Mutations in a minibinder against a BACON domain-containing protein

The starting design was a 63-residue minibinder whose strands and loops lay against a BACON domain-containing protein from a Cyclobacteriaceae bacterium. All structures and binding effects described here were computed, not measured.

Target sequence: MKIHFFSETRFTRIVLTYMLIALASTFSRCSSGDEPTANKPRKVRYEITGNFSGTFTVVYTALTGGSRVENNVPIGWSMEMDYPASTLSISIGAQASTLGSPGQTAVIRIYVNEKQVKSSQGIAGSLGEIVIPTIAYSF

Starting binder: DDDYLTQVFVAYRDKNGELIPVPAIFDSNSLLTGDYSAEKRKEYTKIIDGIEYLFIFYTYKRN

Backbone model:
Amino acid sequence: MKIHFFSETRFTRIVLTYMLIALASTFSRCSSGDEPTANKPRKVRYEITGNFSGTFTVVYTALTGGSRVENNVPIGWSMEMDYPASTLSISIGAQASTLGSPGQTAVIRIYVNEKQVKSSQGIAGSLGEIVIPTIAYSF
Amino acid sequence: DDDYLTQVFVAYRDKNGELIPVPAIFDSNSLLTGDYSAEKRKEYTKIIDGIEYLFIFYTYKRN
């Protein structure tokens, strides 16, 4: 690998570190399965709303315990999932896969059993890029 | 350092000069707990093997 600007060694290390952290964080949640015996449905709904004109890359907790990545997801996307008792926490984040316009907004919400438990807002920057900060919920 | 979280948007410019987002999410903490406010946005450009990459660092501070 070749680094082409003189002050960017720190940035290369930072980017690689964040890529590794993102991958590692999908595997860091492990807990005993003895706790949740209620057998209540863990009906989770994710939704993205707002006026962002581009599309999103969305990353969320898979039913199998890892992460699922969906690209080119539009505003208005929603997904309902019934998580098994072995899933102790969930997370979701999104960022632009196509650009919108500066100042546009989008909100991710997590609903558990029809009640909103978390939300996260992104505001598109000067290039039309958007990041919706990753949020999590522990059952 | 628990008071600050960083999330990075990454993109590159294609041969036509269009900015193409990388289809991945990069953050320092994928399990955000607590209430955070956006604090800073910083852009950096790096050329890697002849390709212009754009990195935008978003810093959030715990309220």

On the binder's first strand, Phe9 rested against the target's Gln95, Ala96, Glu129 and Val131. Binder Arg41 formed a salt bridge with that glutamate, Tyr58 hydrogen-bonded to it, and Ile56 lay against it. The binder's second strand set Leu19 against target Leu99 and Leu127, and Pro21 against target Ala96 and Ser97. The loop that followed reached target Val59, Gln95 and Tyr18.

In the first round, Q7V and F57Y were made, and predicted affinity climbed. Binder Val7 kept contact with target Val131 but gave up the glutamine's hydrogen bond to the backbone of target Thr134. Valine suits a strand and a nonpolar neighbour, which may have offset that loss. On the fourth strand, Phe57 had grazed target Ile14, whereas Tyr57 grazed target Phe11. The pose shifted, with binder Arg41 gaining a hydrogen bond to target Ser126 and binder Tyr44 leaving Phe11. Neither mutation could be credited alone, and both entered the parent sequence, the best design so far.

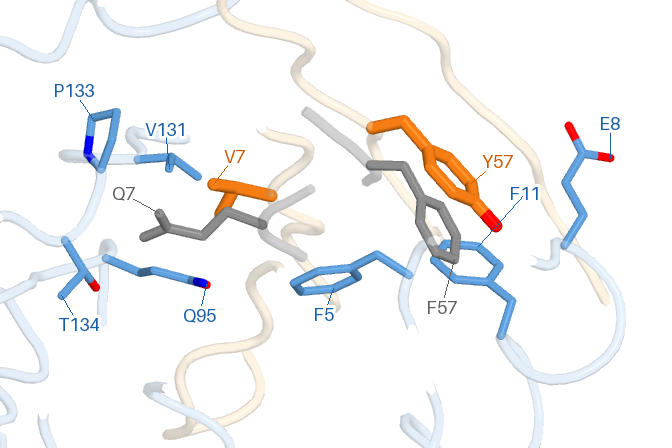
Q7V and F57Y near target Phe11, Val131 and Thr134, with old side chains gray, new ones orange and target residues blue. Here and below, any dashes link polar atoms that lie close in one sampled model; the discussion ignores those that don't recur across predictions.

The second round's binder, carrying F9Y, R41Y and K46H, was predicted to bind far less well than the parent sequence and was dropped. It had no reliable placement on the target. Binder Phe9 and Arg41 had both engaged target Glu129, while Lys46 had no stable contact. Losing the salt bridge or crowding a hydroxyl into the phenylalanine's site could explain the result.

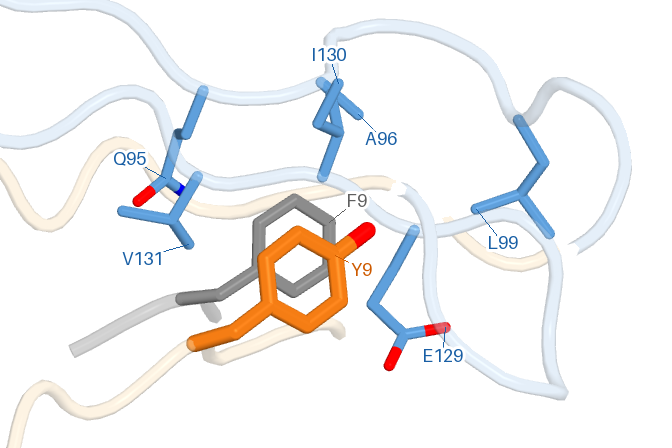
F9Y beside target Gln95, Ala96, Glu129 and Val131.

The third round's mutant, L5K, L31I, E43Q and T59I, was classed as affinity-enhancing in the prediction. In a shifted pose, binder loop residue Ile31 settled against target Thr134 and Ile135, where leucine had made no lasting contact. Binder position 5 lost a faint touch on target Pro133, position 43 still skimmed target Leu127, and position 59 stayed unengaged. The added nonpolar contact was a plausible cause, though not an isolated one. All four mutations were carried forward.

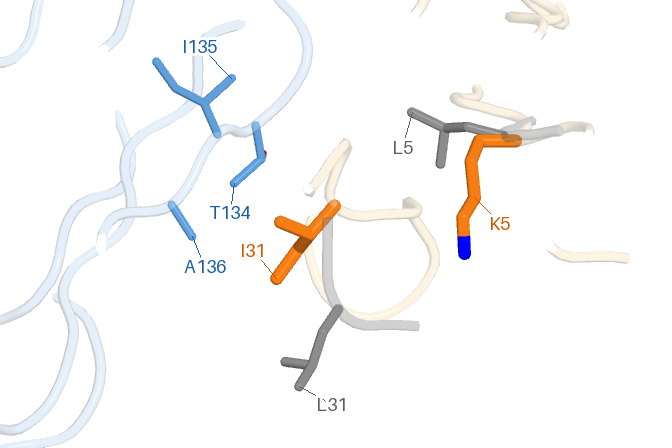
L31I and L5K with target Thr134, Ile135 and Ala136, the old binder overlaid on the new pose.

In the fourth round, V7M, V8Y, F26H and L32F together seemed not to matter for predicted binding. Binder Met7 reached target Pro133 as well as Val131. Binder positions 8 and 32 kept their hydrogen bonds to target Gln95 and Thr134, as backbone bonds can when side chains change. Binder His26 met Gln95 in place of the phenylalanine's partners, target Val59 and Gly93, and binder Phe9 lost Gln95 as the pose moved. Gains and losses may have cancelled, and the parent sequence stayed.

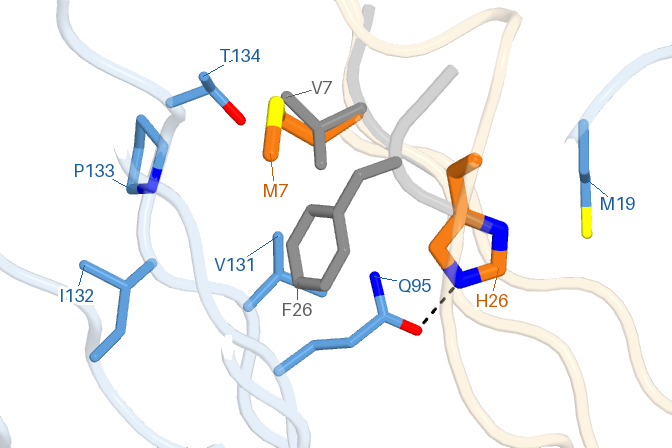
F26H and V7M near target Gln95, Val131 and Pro133, the old binder overlaid on the new pose.

When F26L and T33P were made in the fifth round, predicted affinity was about preserved. The pose shifted and binder Leu26 lost the ring's contacts with target Val59 and Gly93, while position 33 had no firm contact before or after. With the previous round, this suggested that Phe26 was dispensable. The parent sequence was kept.

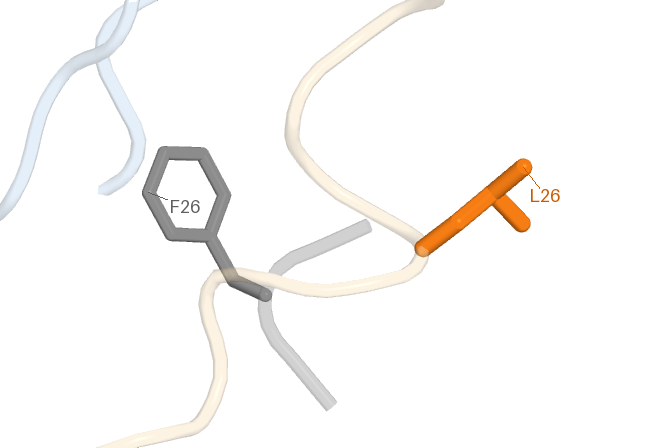
F26L, the old binder overlaid on the new pose, with no target residue close enough to draw.

The sixth round's binder, with V7M, F9Y, L19M and L32I, fell far short of the parent sequence in predicted binding and was rejected. In a shifted pose, binder Tyr9 and Ile32 kept their predecessors' contacts, and Met7 again added target Pro133. Binder Met19, however, lost the leucine's hold on target Leu99 and Leu127. That hydrophobic contact was the visible loss, although a cost from the tyrosine hydroxyl could not be excluded.

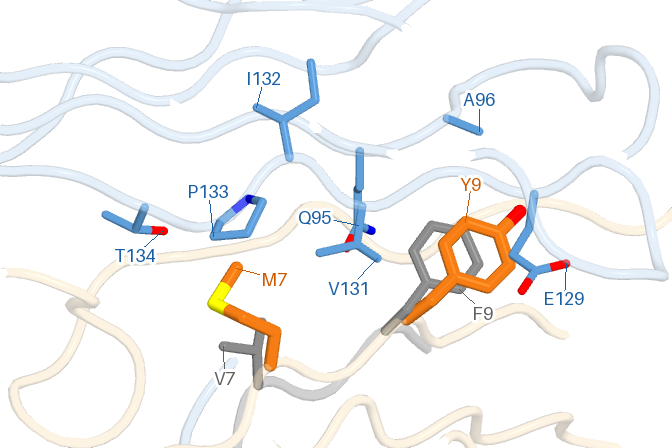
F9Y and V7M near target Gln95, Glu129, Val131 and Pro133, the old binder overlaid on the new pose.

The seventh round's mutant, V7I, I31K, Y58R and Y60P, was predicted to be strongly affinity-reducing and was discarded. No dependable pose emerged. The mutations put a charge where binder Ile31 had met target Ile135, and removed the rings that had lain on target Val131 and Pro133. Proline at binder position 60 may also have disrupted the fourth strand, since it lacks a backbone amide hydrogen.

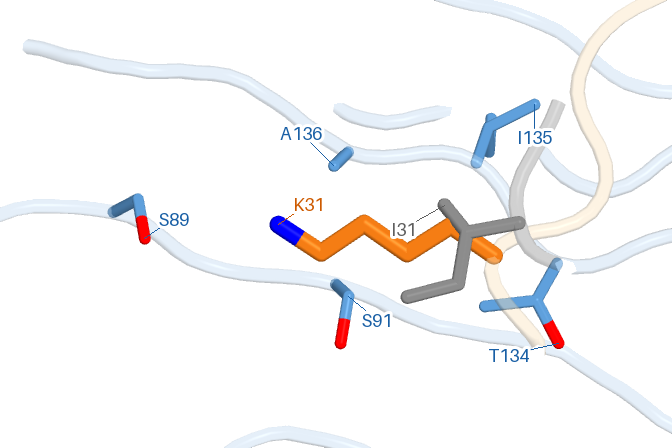
I31K near target Thr134 and Ile135, the variant overlaid on the earlier pose.

In the eighth round, L19V, N29E, R41N and L54E seemed to hurt predicted binding badly and were not kept. The binder's position became uncertain. Its Leu19 and Leu54 had both touched target Leu127, so shortening one and charging the other probably weakened that hydrophobic patch. Binder Asn41 also lacked the charge to pair with target Glu129. Binder Asn29 had made no steady contact.

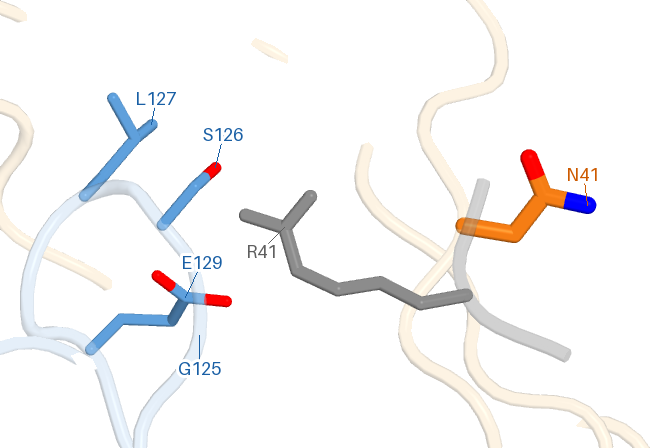
R41N near target Ser126, Leu127 and Glu129, the variant overlaid on the earlier pose.

With V8I, F9P and I31V in the ninth round, predicted affinity fell sharply, leaving no credible pose and the parent sequence unchanged. F9P was the likeliest cause, as it removed the ring spanning target Gln95 and Val131 and put proline beside binder residue 8, whose backbone had bonded to Gln95. The other two mutations were conservative but were not tested separately.

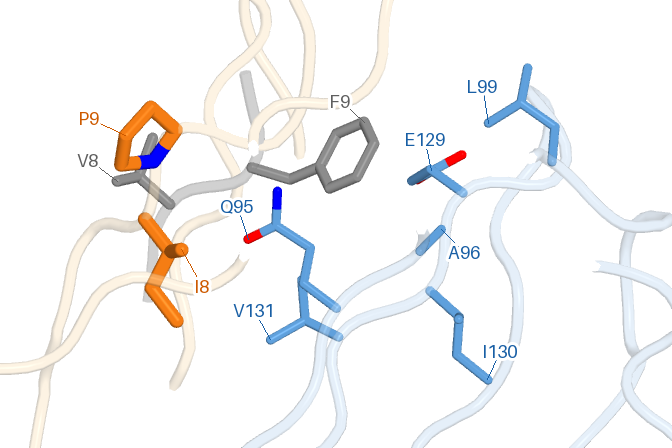
F9P and V8I near target Gln95, Ala96, Glu129 and Val131.

The tenth round's binder, carrying V8Y, F9R, S30L and I56K, was expected to bind much more weakly than the parent sequence and was set aside. It could not be placed with confidence. Binder Phe9 and Ile56 had both lain against target Glu129, and positive charges did not appear to substitute for their nonpolar surfaces. V8Y had been tolerated in the fourth round, and binder Ser30 had only brushed target Thr134.

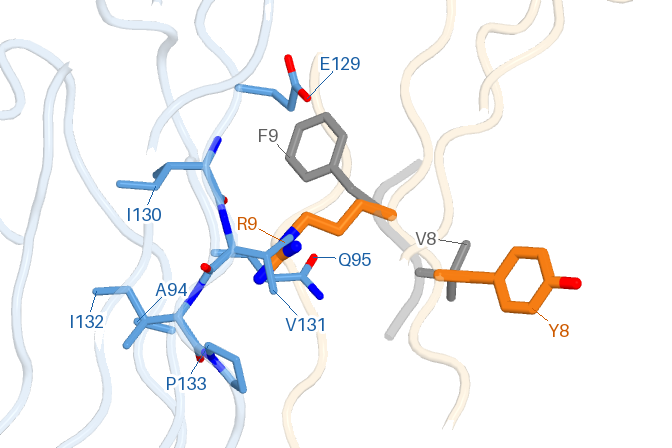
F9R and V8Y near target Gln95, Glu129 and Val131, the variant overlaid on the earlier pose.

The eleventh round's mutant, T33M, Q43W and I56R, was computed to be strongly affinity-reducing, had no reliable pose and was dropped. Again a cation replaced binder Ile56 beside target Glu129, where it may have crowded binder Arg41. The bulky tryptophan could also have interfered where binder Gln43 had skimmed target Leu127. Binder Thr33 had been unengaged.

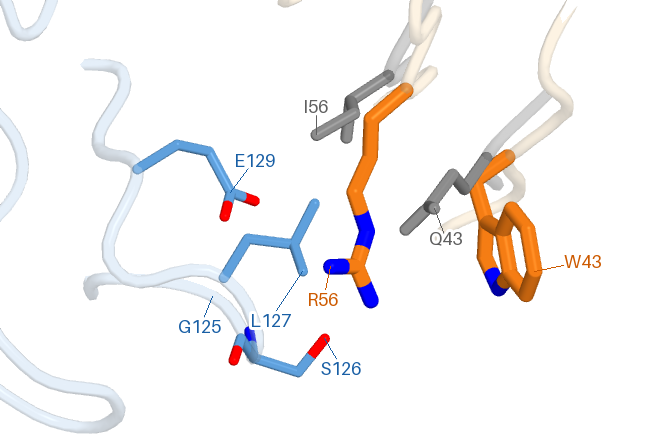
I56R and Q43W near target Leu127 and Glu129, the variant overlaid on the earlier pose.

In the twelfth round, P21H, S30R, I31Y and Y58M appeared to harm predicted binding greatly and were rejected. No convincing complex formed. Binder Pro21 had fitted against target Ala96 and Ser97, where histidine may have been too large, and Met58 lacked the hydroxyl that had bonded to target Glu129. The binder loop beside target Thr134 also gained bulk, so the cause stayed unresolved.

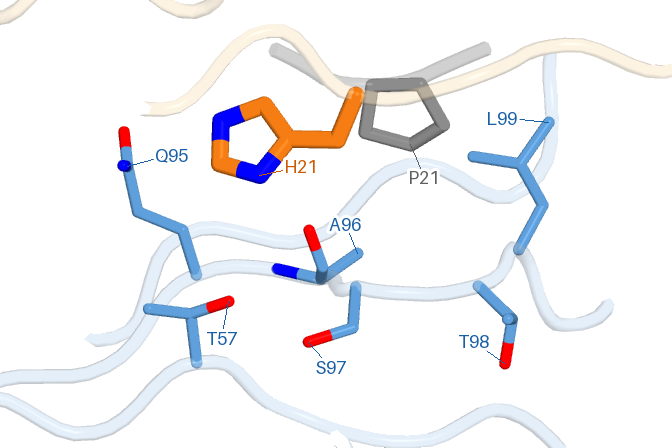
P21H near target Ala96, Ser97 and Leu99.

When F9Y, F26Y and R41L were made in the thirteenth round, predicted affinity dropped steeply, and the parent sequence stood. The pose was again uncertain. Since binder position 26 had tolerated change, suspicion fell on the added hydroxyl at binder position 9 and on the loss of Arg41's salt bridge to target Glu129.

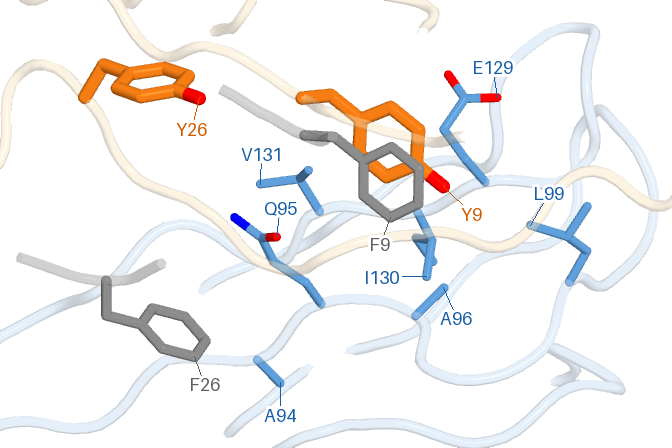
F9Y and F26Y with target Gln95, Glu129 and Val131, the variant overlaid on the earlier pose.

The fourteenth round's binder, with F9I, L19F, L32F and Y58R, greatly underperformed the parent sequence in the prediction and was discarded. In a shifted pose, binder Ile9 retained only target Val131, Phe19 lost target Leu99, and Val8 lost its backbone bond to target Gln95. Binder Phe32 kept the leucine's contacts. Binder Arg58 left Val131 but gained a salt bridge to target Glu129 and a hydrogen bond to the backbone of target Ile123. These polar gains apparently could not repay the losses.

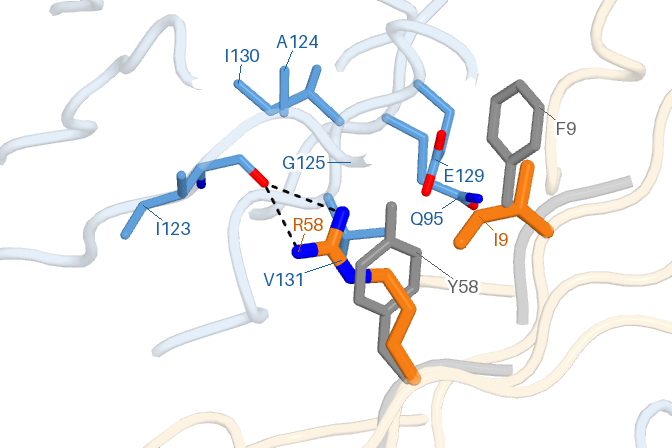
F9I and Y58R near target Ile123, Glu129 and Val131, the old binder overlaid on the new pose.

The fifteenth round's mutant, F9I, L19I and R41T, was classed as strongly affinity-reducing in the prediction and was not kept. It lacked a trustworthy pose. All three new residues suit strands, but they probably could not reproduce the binder's broad ring contact at position 9, its fit against target Leu99 and Leu127, or its charge pairing with target Glu129.

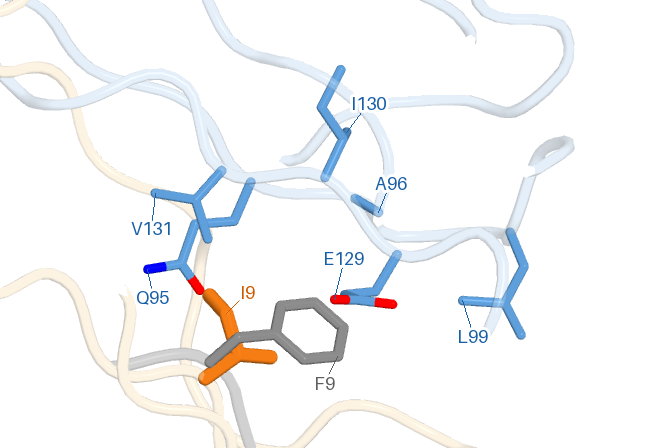
F9I near target Gln95, Ala96, Glu129 and Val131, the variant overlaid on the earlier pose.

In the sixteenth round, N29P, S30V and L32D seemed to help predicted binding, and all were adopted. Binder Val30 lay against target Ile135 and Ala136, where serine had only brushed Thr134, and the previously unengaged position 29 now grazed Thr134. Binder Asp32 came lightly against target Lys118, giving up the leucine's Pro133 contact and backbone bond to Thr134, both of which passed to binder Ile31. As the pose shifted, binder Ile25 gained contacts with target Val59, Ala94 and Gln95. The loop appeared to have slid into a better register, perhaps stiffened by proline, though no single mutation could be credited.

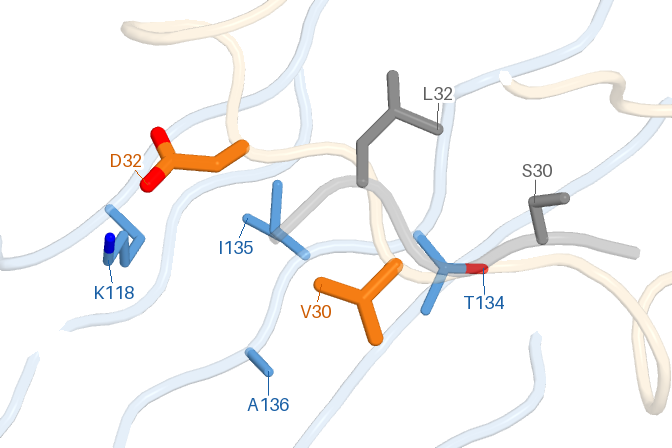
L32D and S30V near target Lys118, Thr134, Ile135 and Ala136, the old binder overlaid on the new pose.

That design was the best overall, with a confidently modelled interface and far better predicted binding than the start. It carried L5K, Q7V, N29P, S30V, L31I, L32D, E43Q, F57Y and T59I.

Final binder: DDDYKTVVFVAYRDKNGELIPVPAIFDSPVIDTGDYSAEKRKQYTKIIDGIEYLFIYYIYKRN

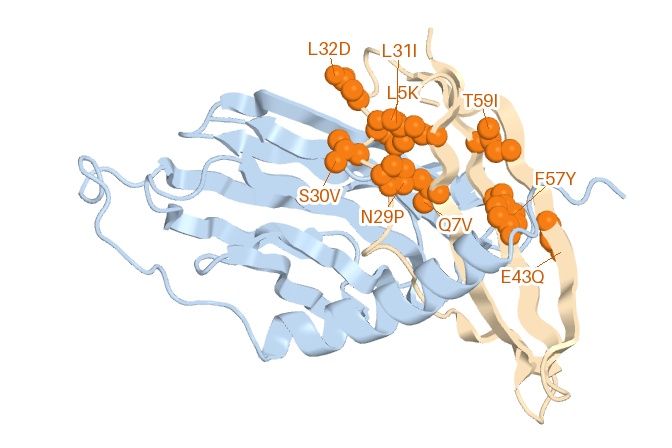
The final complex, with the target pale blue, the binder pale orange and side chains that differ from the start as orange spheres.

The predictions favored a binder with Phe9 spanning target Gln95, Ala96, Glu129 and Val131, and with Arg41, Ile56 and Tyr58 offering Glu129 a charge, a nonpolar surface and a hydroxyl. They favored binder Leu19 on target Leu99 and Leu127, compact Pro21 on target Ala96 and Ser97, and backbone bonds from binder residues 8 and 24 to target Gln95. The improved designs also placed branched nonpolar side chains at binder positions 7, 30 and 31, along the target stretch from Val131 to Ala136. In the final model, binder Tyr60 covered target Pro133, and binder Tyr57 lay on target Phe5 and bonded to its backbone.

Binder positions 26 and 32 tolerated variety. By contrast, every variant that changed binder position 9, 19, 41, 56 or 58 was predicted to be far worse, though always alongside other mutations. The predictions therefore favored leaving those residues alone, avoiding new prolines within strands, and not trading nonpolar contact for extra positive charge around target Glu129.